The target was the ATP-dependent Clp protease adapter protein ClpS from an unclassified Symploca.

Target sequence: MSVETIEKRSTARKHAPRYRVLLHNDDFNSMEYVVQVLISTVASLTQPEAVNIMMEAHISGIALVITCAQEHAEFYCETLKNNGLTSTMEPDE

Starting nanobody, numbered sequentially along the chain: QVQLQESGGGSVQAGGSLRLSCVASGSILRISIMDWYRQAPGKQRELVAGINNSGRTRYGDFVKGRFTISRDNAKNTVYLQMDSLKPEDTAVYYCAALVQISPNRVNRYWGHGTQVTVSS

The two are predicted to dock like this:
Amino acid sequence: MSVETIEKRSTARKHAPRYRVLLHNDDFNSMEYVVQVLISTVASLTQPEAVNIMMEAHISGIALVITCAQEHAEFYCETLKNNGLTSTMEPDE
Amino acid sequence: QVQLQESGGGSVQAGGSLRLSCVASGSILRISIMDWYRQAPGKQRELVAGINNSGRTRYGDFVKGRFTISRDNAKNTVYLQMDSLKPEDTAVYYCAALVQISPNRVNRYWGHGTQVTVSS
């Protein structure tokens, strides 16, 4: 069960579909690189938040990066993959 | 060192159009994202549009199809075509980029901003 009380990072519309962007464990890239990609890709993330996401992915195999509207989630997911990270997205249920 | 230089800002009447450009230069291995943000006086900086190196785009909700982002990878340049401009689009527009500067180093860079003013 992810613990995300991510206050209104997505669109202001209550009925817009929302998606969870997930980061998977990565044994290839350094922890520093993963954090740099996260904070550079998702401008709303602080460095402490990105460190926590990276550590959760490392420890548990998967971590929630952000919940947002589909268009933004697709952008984030593809960008994380384009920078060599493993990312997926799923509907927020 | 990476530098971003915006151009194309100015004054137009409501309903008009402007095209912003931003050129990235310096020690660049690859540009992963090019974004436009804006900030009006007394407001927080907000995303206008972004495009990644695969061509996928995203837009702020206020854009509602009026703006189009595109890029020319050969020139390390991003464009923002702004149509149907409204007075509430008045702001300083900033270019930002996520740049890979070496195989293990990425960073986000910001331009100095260009003023867009839309009069009634």
């Amino acid at each position: 069960m992810s613990v995300e009380t991510i206050e209104k990072r997505s669109t202001a519309r209550k009925h817009a579909p929302r998606y969870r962007v997930l980061l998977h464990n990565d044994d290839f890239n350094s922890m520093e690189y993963v954090v740099q990609v996260l904070i550079s890709t998702v401008a709303s993330l602080t460095q402490p938040e990105a460190v926590n996401i990276m550590m959760e992915a490392h420890i548990s195999g998967i971590a929630l990066v952000i919940t947002c509207a589909q268009e933004h989630a697709e952008f984030y997911c593809e960008t994380l993959k384009n920078n060599g990270l493993t990312s997926t997205m799923e509907p927020d249920e | 060192q990476v530098q971003l230089q915006e151009s194309g800002g100015g004054s137009v009447q409501a309903g008009g159009s402007l095209r912003l450009s931003c050129v990235a230069s310096g020690s660049i291995l690859r540009i992963s994202i090019m974004d436009w943000y804006r900030q009006a006086p007394g407001k927080q900086r907000e995303l206008v549009a972004g495009i990644n190196n695969s061509g996928r785009t995203r837009y702020g909700d206020f854009v509602k199809g009026r703006f189009t982002i595109s890029r020319d990878n050969a020139k390390n340049t991003v464009y923002l075509q702004m149509d149907s401009l409204k007075p509430e689009d008045t702001a300083v527009y900033y270019c930002a980029a996520l740049v890979q500067i070496s195989p293990n180093r990425v960073n986000r860079y910001w331009g100095h901003g260009t003023q867009v003013t839309v009069s009634s």

All structures and binding outcomes below were computed, and none was measured.

## Mutant 1: position 58

The first mutation changed the binder's arginine 58 to methionine. In CDR2, the arginine had rested against the target's Glu71, His72 and Phe75. Given this mutation, the binder was predicted to bind far better, and the mutant replaced the starting design as the incumbent, the best so far and the parent of the next mutant.

Methionine kept those contacts and also reached the target's Tyr76. A flexible, uncharged side chain probably suited this partly aromatic helical surface better than arginine did.

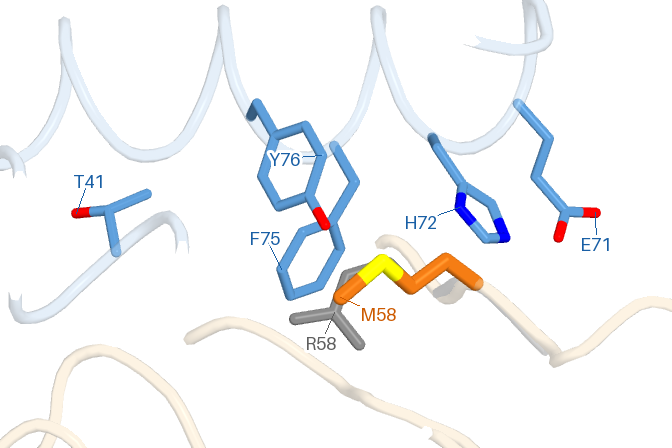
Arginine 58 (gray) to methionine (orange), with the target's Glu71, His72, Phe75 and Tyr76 in blue. These views use one predicted model apiece and draw its polar contacts as dashes; the text goes by what most predictions agree on, which may be fewer bonds.

## Mutant 2: positions 32 and 107

This mutant changed serine 32 to threonine in CDR1 and asparagine 107 to leucine in CDR3. The serine had hydrogen-bonded to the target's Asn83, while the asparagine had grazed its Ser40. Predicted affinity fell far below the incumbent's.

Threonine kept the bond and added packing against Asn83, and leucine stayed peripheral, so the contacts did not explain the loss.

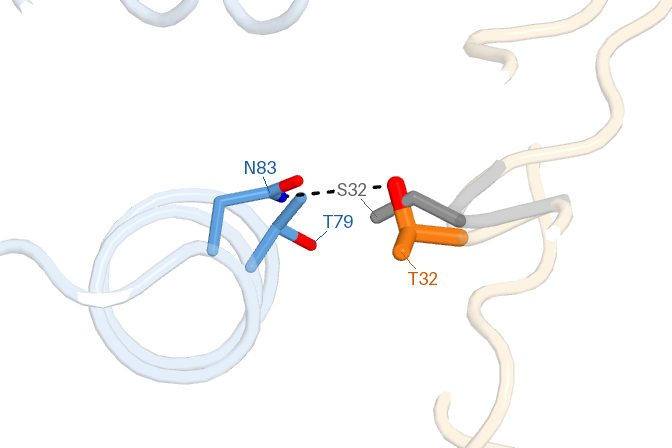
Serine 32 to threonine, with the target's Thr79 and Asn83.

## Mutant 3: position 57

Changing threonine 57 to proline altered a CDR2 residue that only brushed the target's Glu71 and Phe75. The model indicated a much weaker interface.

Proline made the same faint contacts. It restricts the backbone and lacks an amide hydrogen, so it may have strained the segment carrying the binder's Met58.

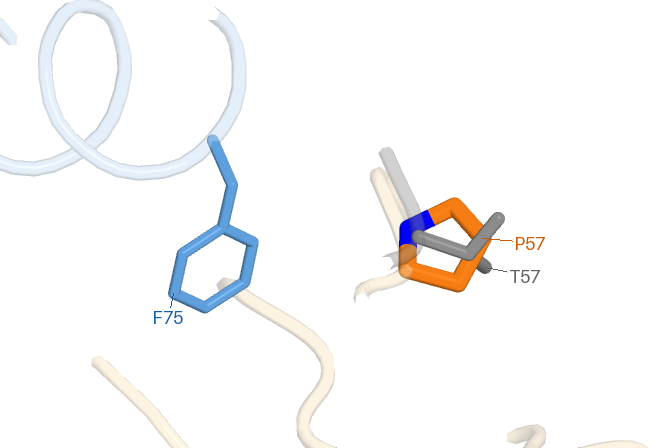
Threonine 57 to proline, with the target's Phe75.

## Mutant 4: positions 32 and 59

Serine 32 to alanine was paired with tyrosine 59 to isoleucine in CDR2. The serine had hydrogen-bonded to the target's Asn83, and the tyrosine's backbone to its Glu71 and His72. With these mutations, the binder was expected to bind far worse than the incumbent.

Alanine, lacking a hydroxyl, lost the Asn83 bond, and isoleucine's backbone held only His72. The binder's Met58 also left Glu71, although its Lys64 gained a salt bridge there. Either lost hydrogen bond could have contributed.

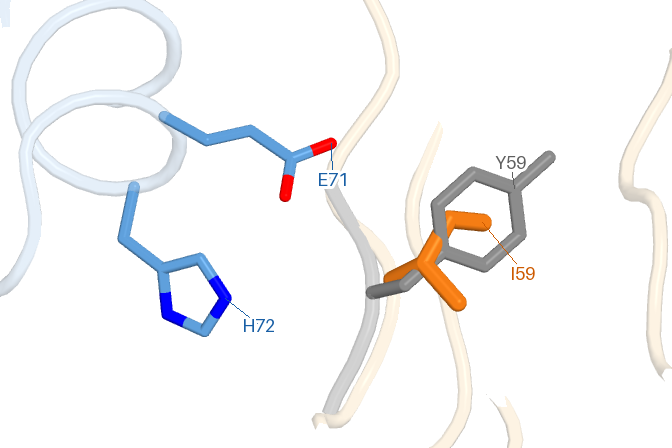
Tyrosine 59 to isoleucine, with the target's Glu71 and His72.

## Mutant 5: positions 32 and 106

Next came serine 32 to asparagine and valine 106 to threonine. The serine had bonded to the target's Asn83, and the CDR3 valine had lain against its Tyr33, Gln36 and Val37. Computed affinity dropped sharply relative to the incumbent.

Asparagine kept the bond and packed against Asn83, but threonine only skimmed Tyr33 and Gln36. The binder's Ile33, Met58 and Tyr59 also lost contacts. A hydroxyl in place of a methyl group may have spoiled the CDR3 packing, though neither mutation was tested alone.

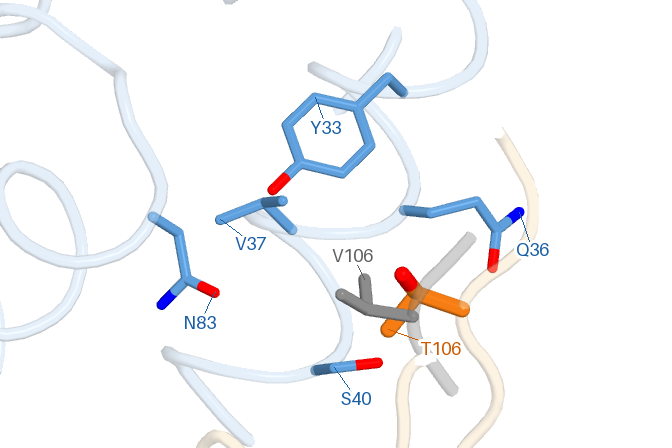
Valine 106 to threonine, with the target's Tyr33, Gln36 and Val37.

## Mutant 6: position 51

This mutant changed isoleucine 51 to asparagine, at a CDR2 position in marginal contact with the target's Phe75. In the model, it weakened the interface.

The marginal contact remained. Isoleucine here usually faces a nanobody's core, so a polar replacement may have loosened the support for CDR2.

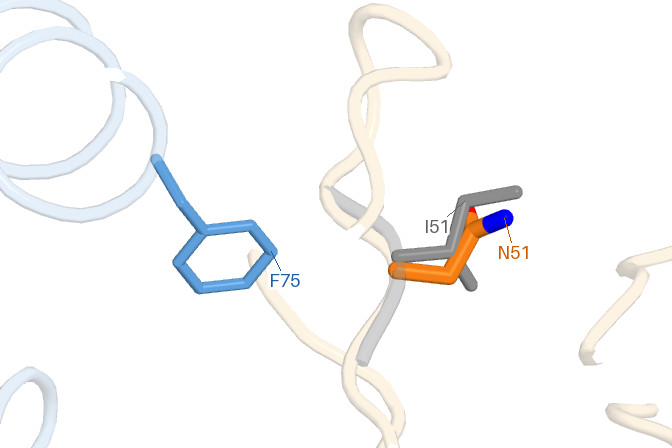
Isoleucine 51 to asparagine, with the target's Phe75.

## Mutant 7: positions 56 and 104

Arginine 56 to asparagine in CDR2 accompanied asparagine 104 to aspartate in CDR3. The arginine had lain across the target's Glu74, Phe75 and Glu78, forming salt bridges with the glutamates; residue 104 had grazed the target's Tyr33. So changed, the binder was predicted to bind about as well as the incumbent, which stayed.

Asn56 still packed against Phe75 and Glu78, and Asp104 remained peripheral. The salt bridges vanished and several hydrogen bonds elsewhere were lost, while the binder's Asn52 gained one to Phe75's backbone. Packing at position 56 may therefore have mattered more than charge.

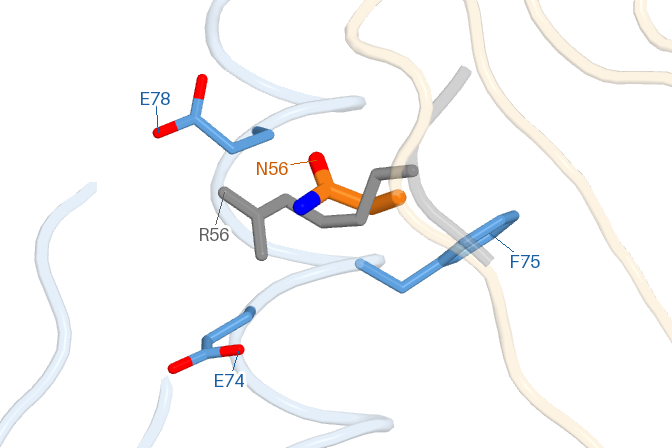
Arginine 56 to asparagine, with the target's Glu74, Phe75 and Glu78.

## Mutant 8: positions 53 and 107

The mutations were asparagine 53 to aspartate in CDR2 and asparagine 107 to glycine. The former asparagine had hydrogen-bonded to the target's Asn82, and the latter had brushed its Ser40. Predicted affinity improved, and this mutant became the incumbent.

Both contacts persisted, leaving the gain unexplained. Aspartate may have accepted a better hydrogen bond, or glycine may have let CDR3 relax.

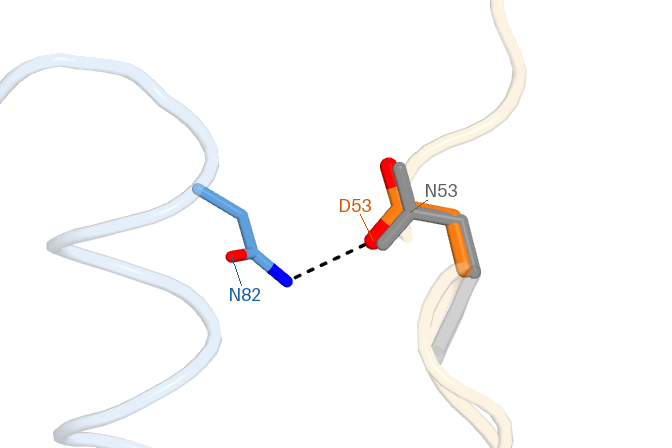
Asparagine 53 to aspartate, with the target's Asn82.

## Mutant 9: positions 50 and 106

Glycine 50 to tryptophan was combined with valine 106 to arginine. The CDR2 glycine had just reached the target's Phe75, and the valine had rested on its Tyr33, Gln36 and Val37. The model pointed to a far weaker interface.

It could not place the binder reliably, so no new contacts could be read. Both replacements were much larger, and either might have crowded the interface.

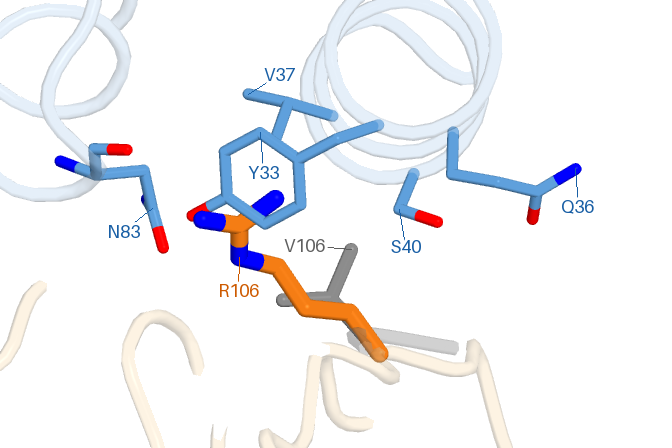
Valine 106 to arginine, overlaid on the incumbent's pose, with the target's Tyr33, Gln36 and Val37.

## Mutant 10: positions 30 and 50

This mutant changed arginine 30 to lysine in CDR1 and glycine 50 to aspartate. The arginine had hydrogen-bonded to the target's Asn83, and the glycine had grazed its Phe75. Carrying both, the binder was expected to bind far worse than the incumbent.

Lysine lost the bond and only brushed the target's Asn82. Aspartate pressed against Phe75, which the binder's Ile33 no longer covered. Contacts with the target's Glu71 disappeared, though some packing formed elsewhere. The lost bond and a carboxylate against an aromatic ring were both plausible costs.

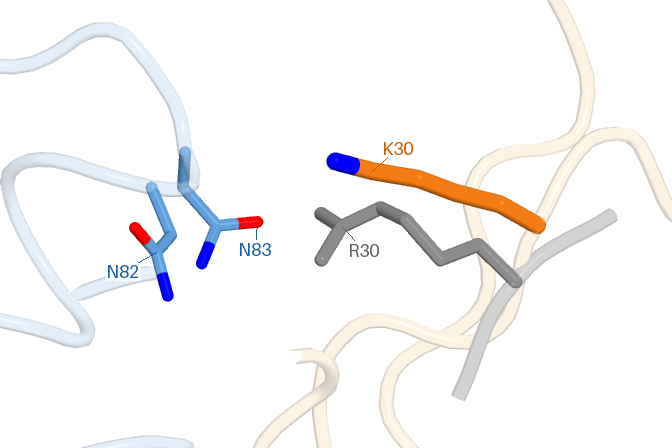
Arginine 30 to lysine, with the target's Asn82 and Asn83.

## Mutant 11: positions 56 and 108

Arginine 56 to valine came with arginine 108 to threonine in CDR3. Arg56 had covered the target's Phe75 and paired with its Glu74 and Glu78; Arg108 had leaned on the target's Ser40 and bonded to its backbone. Modelled affinity was greatly diminished versus the incumbent.

Valine still met Phe75 and Glu78, without salt bridges, and threonine hydrogen-bonded to Ser40 without packing. Since mutant 7 had tolerated losing those bridges, suspicion fell on position 108 or on valine's branched shape.

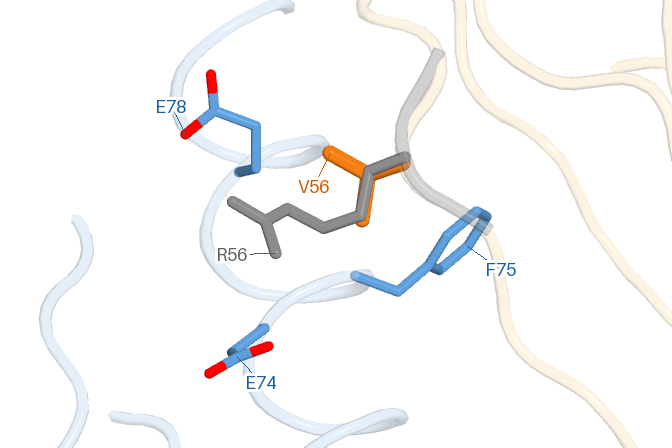
Arginine 56 to valine, with the target's Glu74, Phe75 and Glu78.

## Mutant 12: positions 30 and 59

Here the mutations were arginine 30 to valine and tyrosine 59 to asparagine. The arginine had bonded to the target's Asn83, and the tyrosine's backbone to its Glu71 and His72. According to the model, the pair greatly weakened the interface.

Asparagine kept the backbone bonds and added a side-chain bond to Glu71, but valine made no lasting target contact. Losing arginine's reach probably hurt, although the tyrosine ring may also have supported the binder's fold.

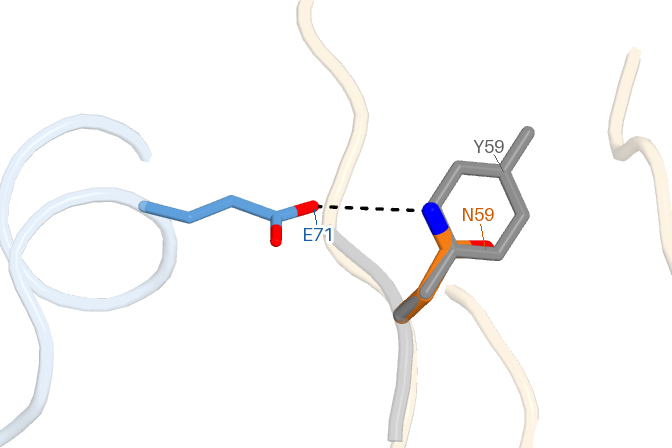
Tyrosine 59 to asparagine, with the target's Glu71.

## Mutant 13: positions 98 and 107

Both mutations lay in CDR3: leucine 98 to tryptophan and glycine 107 to glutamine. The leucine had sat against the target's Ser40 and Thr41, and the glycine had skimmed Ser40. Given this pair, the binder was predicted to bind far worse than the incumbent.

Tryptophan met the target's Ile39 and Ser40, bonding to the latter's backbone, while glutamine found no stable partner. The binder's Val106 traded its packing against the target's Tyr33 and Gln36 for a backbone bond to Gln36. The added bulk may have displaced the loop.

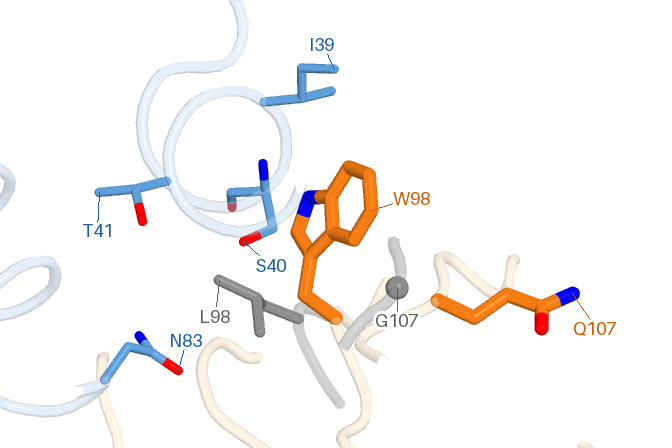
Leucine 98 to tryptophan and glycine 107 to glutamine, with the target's Ile39, Ser40 and Thr41.

## Mutant 14: positions 56 and 108

This mutant changed arginine 56 to tyrosine and arginine 108 to tyrosine. The first arginine had engaged the target's Glu74, Phe75 and Glu78, and the second its Ser40. Predicted affinity declined from the incumbent's.

The rings preserved that packing but lost the salt bridges and the bond to Ser40's backbone. Retained packing might explain why the decline was milder than in mutant 11.

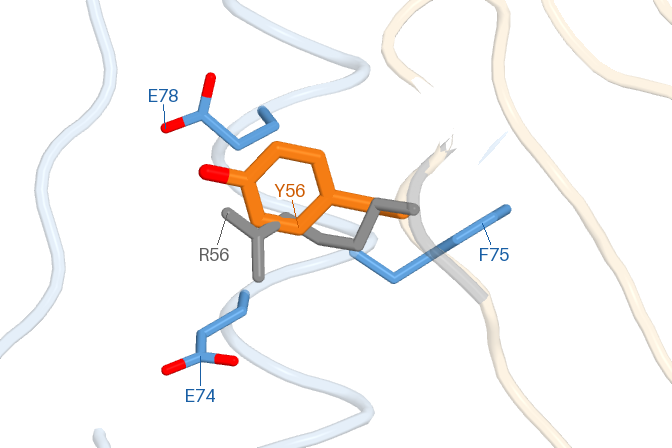
Arginine 56 to tyrosine, with the target's Glu74, Phe75 and Glu78.

## Mutant 15: positions 58 and 107

Methionine 58 to alanine was paired with glycine 107 to asparagine, a reversion. The methionine had spanned the target's Glu71, His72, Phe75 and Tyr76, and the glycine had grazed its Ser40. The modelled interface became much weaker.

Alanine reached only His72 and Phe75, and asparagine remained peripheral. Together with mutant 1, this suggested that position 58 needed a long nonpolar side chain, though the reversion could have contributed.

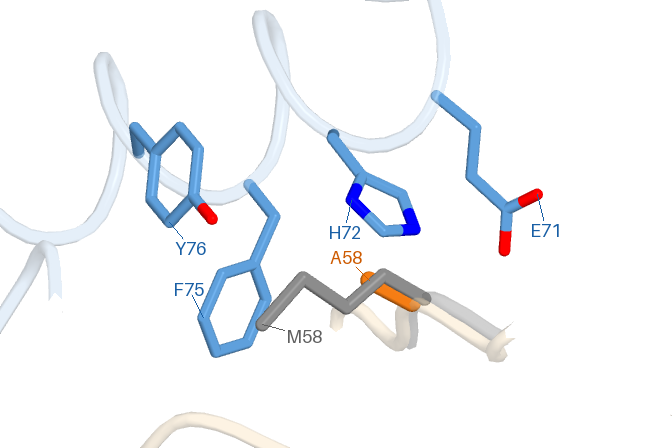
Methionine 58 to alanine, with the target's Glu71, His72, Phe75 and Tyr76.

## Mutant 16: position 50

The sole mutation was glycine 50 to glutamate, where the glycine had lightly touched the target's Phe75. With it, the binder was expected to bind far worse than the incumbent.

Glutamate pressed against Phe75. The binder's Met58 lost the target's Glu71, and the backbone bonds from its Tyr59 to the target's Glu71 and His72 disappeared. Tested alone, this mutation suggested that a charged side chain here pried the neighboring CDR2 segment off the helix.

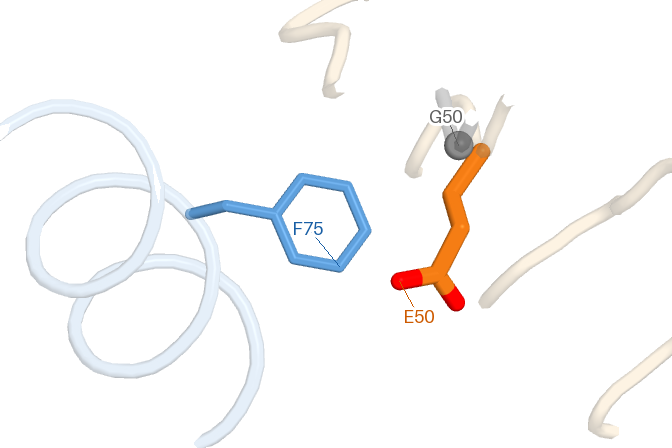
Glycine 50 to glutamate, with the target's Phe75.

## Mutant 17: positions 50 and 53

Glycine 50 to aspartate was combined with aspartate 53 to glutamate. The glycine had brushed the target's Phe75, and Asp53 had bonded to the target's Asn82. Computed affinity lay far below the incumbent's.

The binder shifted, neither new residue held a consistent contact, and its Arg30, Ile33 and Ser54 lost interactions. This fitted the other results at position 50, although lengthening residue 53 may also have hurt.

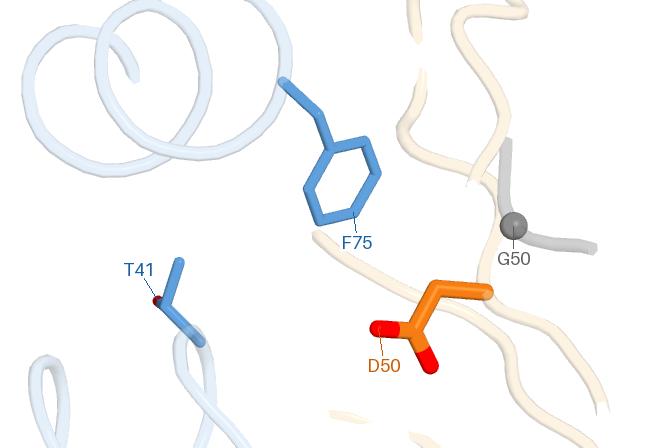
Glycine 50 to aspartate, with the target's Thr41 and Phe75.

## Mutant 18: positions 52 and 105

This mutant changed asparagine 52 to phenylalanine in CDR2 and arginine 105 to proline in CDR3. The asparagine had rested on the target's Phe75 and hydrogen-bonded to its Glu78 and Thr79; the arginine had grazed its Tyr33. The model gave a far weaker interface.

No trustworthy arrangement of the complex emerged. Phenylalanine's side chain cannot make asparagine's hydrogen bonds, and proline might have distorted CDR3, so either could have been responsible.

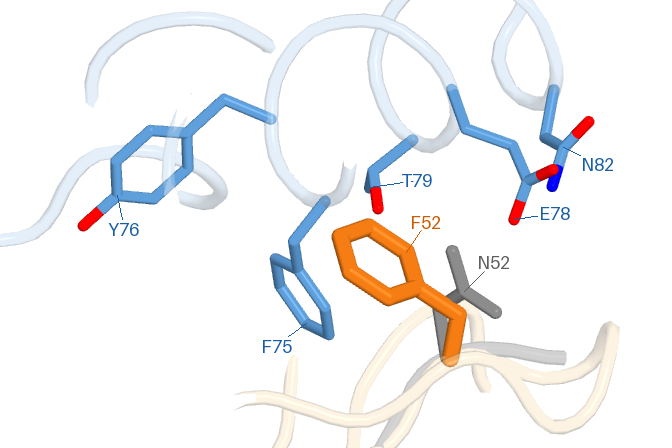
Asparagine 52 to phenylalanine, overlaid on the incumbent's pose, with the target's Phe75, Glu78 and Thr79.

## Mutant 19: positions 54 and 98

Serine 54 to threonine in CDR2 accompanied leucine 98 to alanine. The serine had hydrogen-bonded to the target's Asn82, and the leucine had lain against its Ser40 and Thr41. Predicted affinity rose, and this mutant became the incumbent.

Threonine bonded to the target's Glu78 instead, and alanine kept only Ser40. The binder's Val106 gained a backbone bond to the target's Gln36, and the binder's Arg108 reached the target's Ala43. A smaller residue 98 may have let CDR3 settle, but the threonine could equally have supplied the gain.

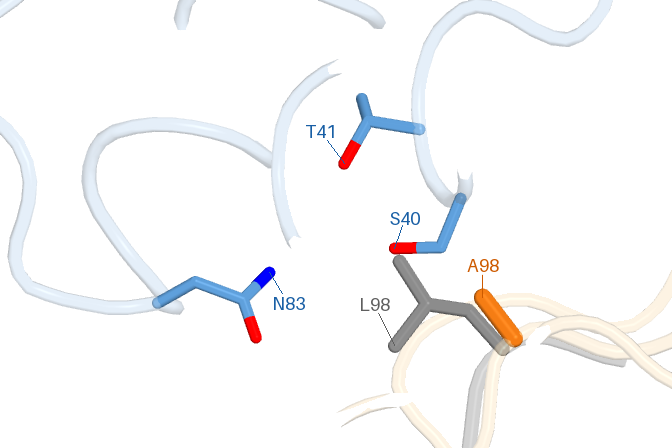
Leucine 98 to alanine, with the target's Ser40 and Thr41.

## What the predictions favored

Mutant 19 was the best design overall, predicted to bind far better than the start. It carried arginine 58 to methionine, asparagine 53 to aspartate, asparagine 107 to glycine, serine 54 to threonine and leucine 98 to alanine.

Final sequence: QVQLQESGGGSVQAGGSLRLSCVASGSILRISIMDWYRQAPGKQRELVAGINDTGRTMYGDFVKGRFTISRDNAKNTVYLQMDSLKPEDTAVYYCAAAVQISPNRVGRYWGHGTQVTVSS

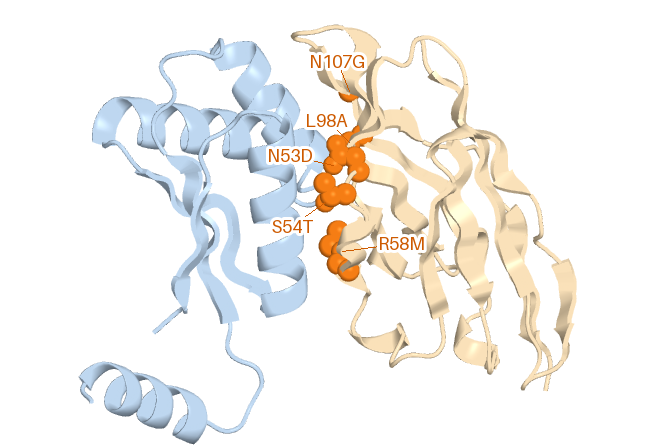
The final complex, with the target in pale blue, the binder in pale orange and the mutated side chains as orange spheres.

The predictions favored nonpolar packing around the target's Phe75, supplied by the binder's Ile33 and Met58; the methionine was the only gain traced to a single mutation. Polar binder residues bordered this patch: Asn52, Asp53 and Thr54 hydrogen-bonded along the target's Glu78, Thr79 and Asn82, while Arg30 and Ser32 held the target's Asn83 and the backbone of Tyr59 held the target's Glu71 and His72. Binder position 56 packed against the same helix, though its charge appeared dispensable in one pairing.

In CDR3, the favored design had nonpolar Val106 by the target's Tyr33, a long hydrogen-bond donor at 108 by the target's Ser40, and small residues at 98 and 107, all preferences inferred from paired mutations. The predictions argued most directly against proline at binder position 57, asparagine in place of Ile51, and acidic or bulky replacements for Gly50.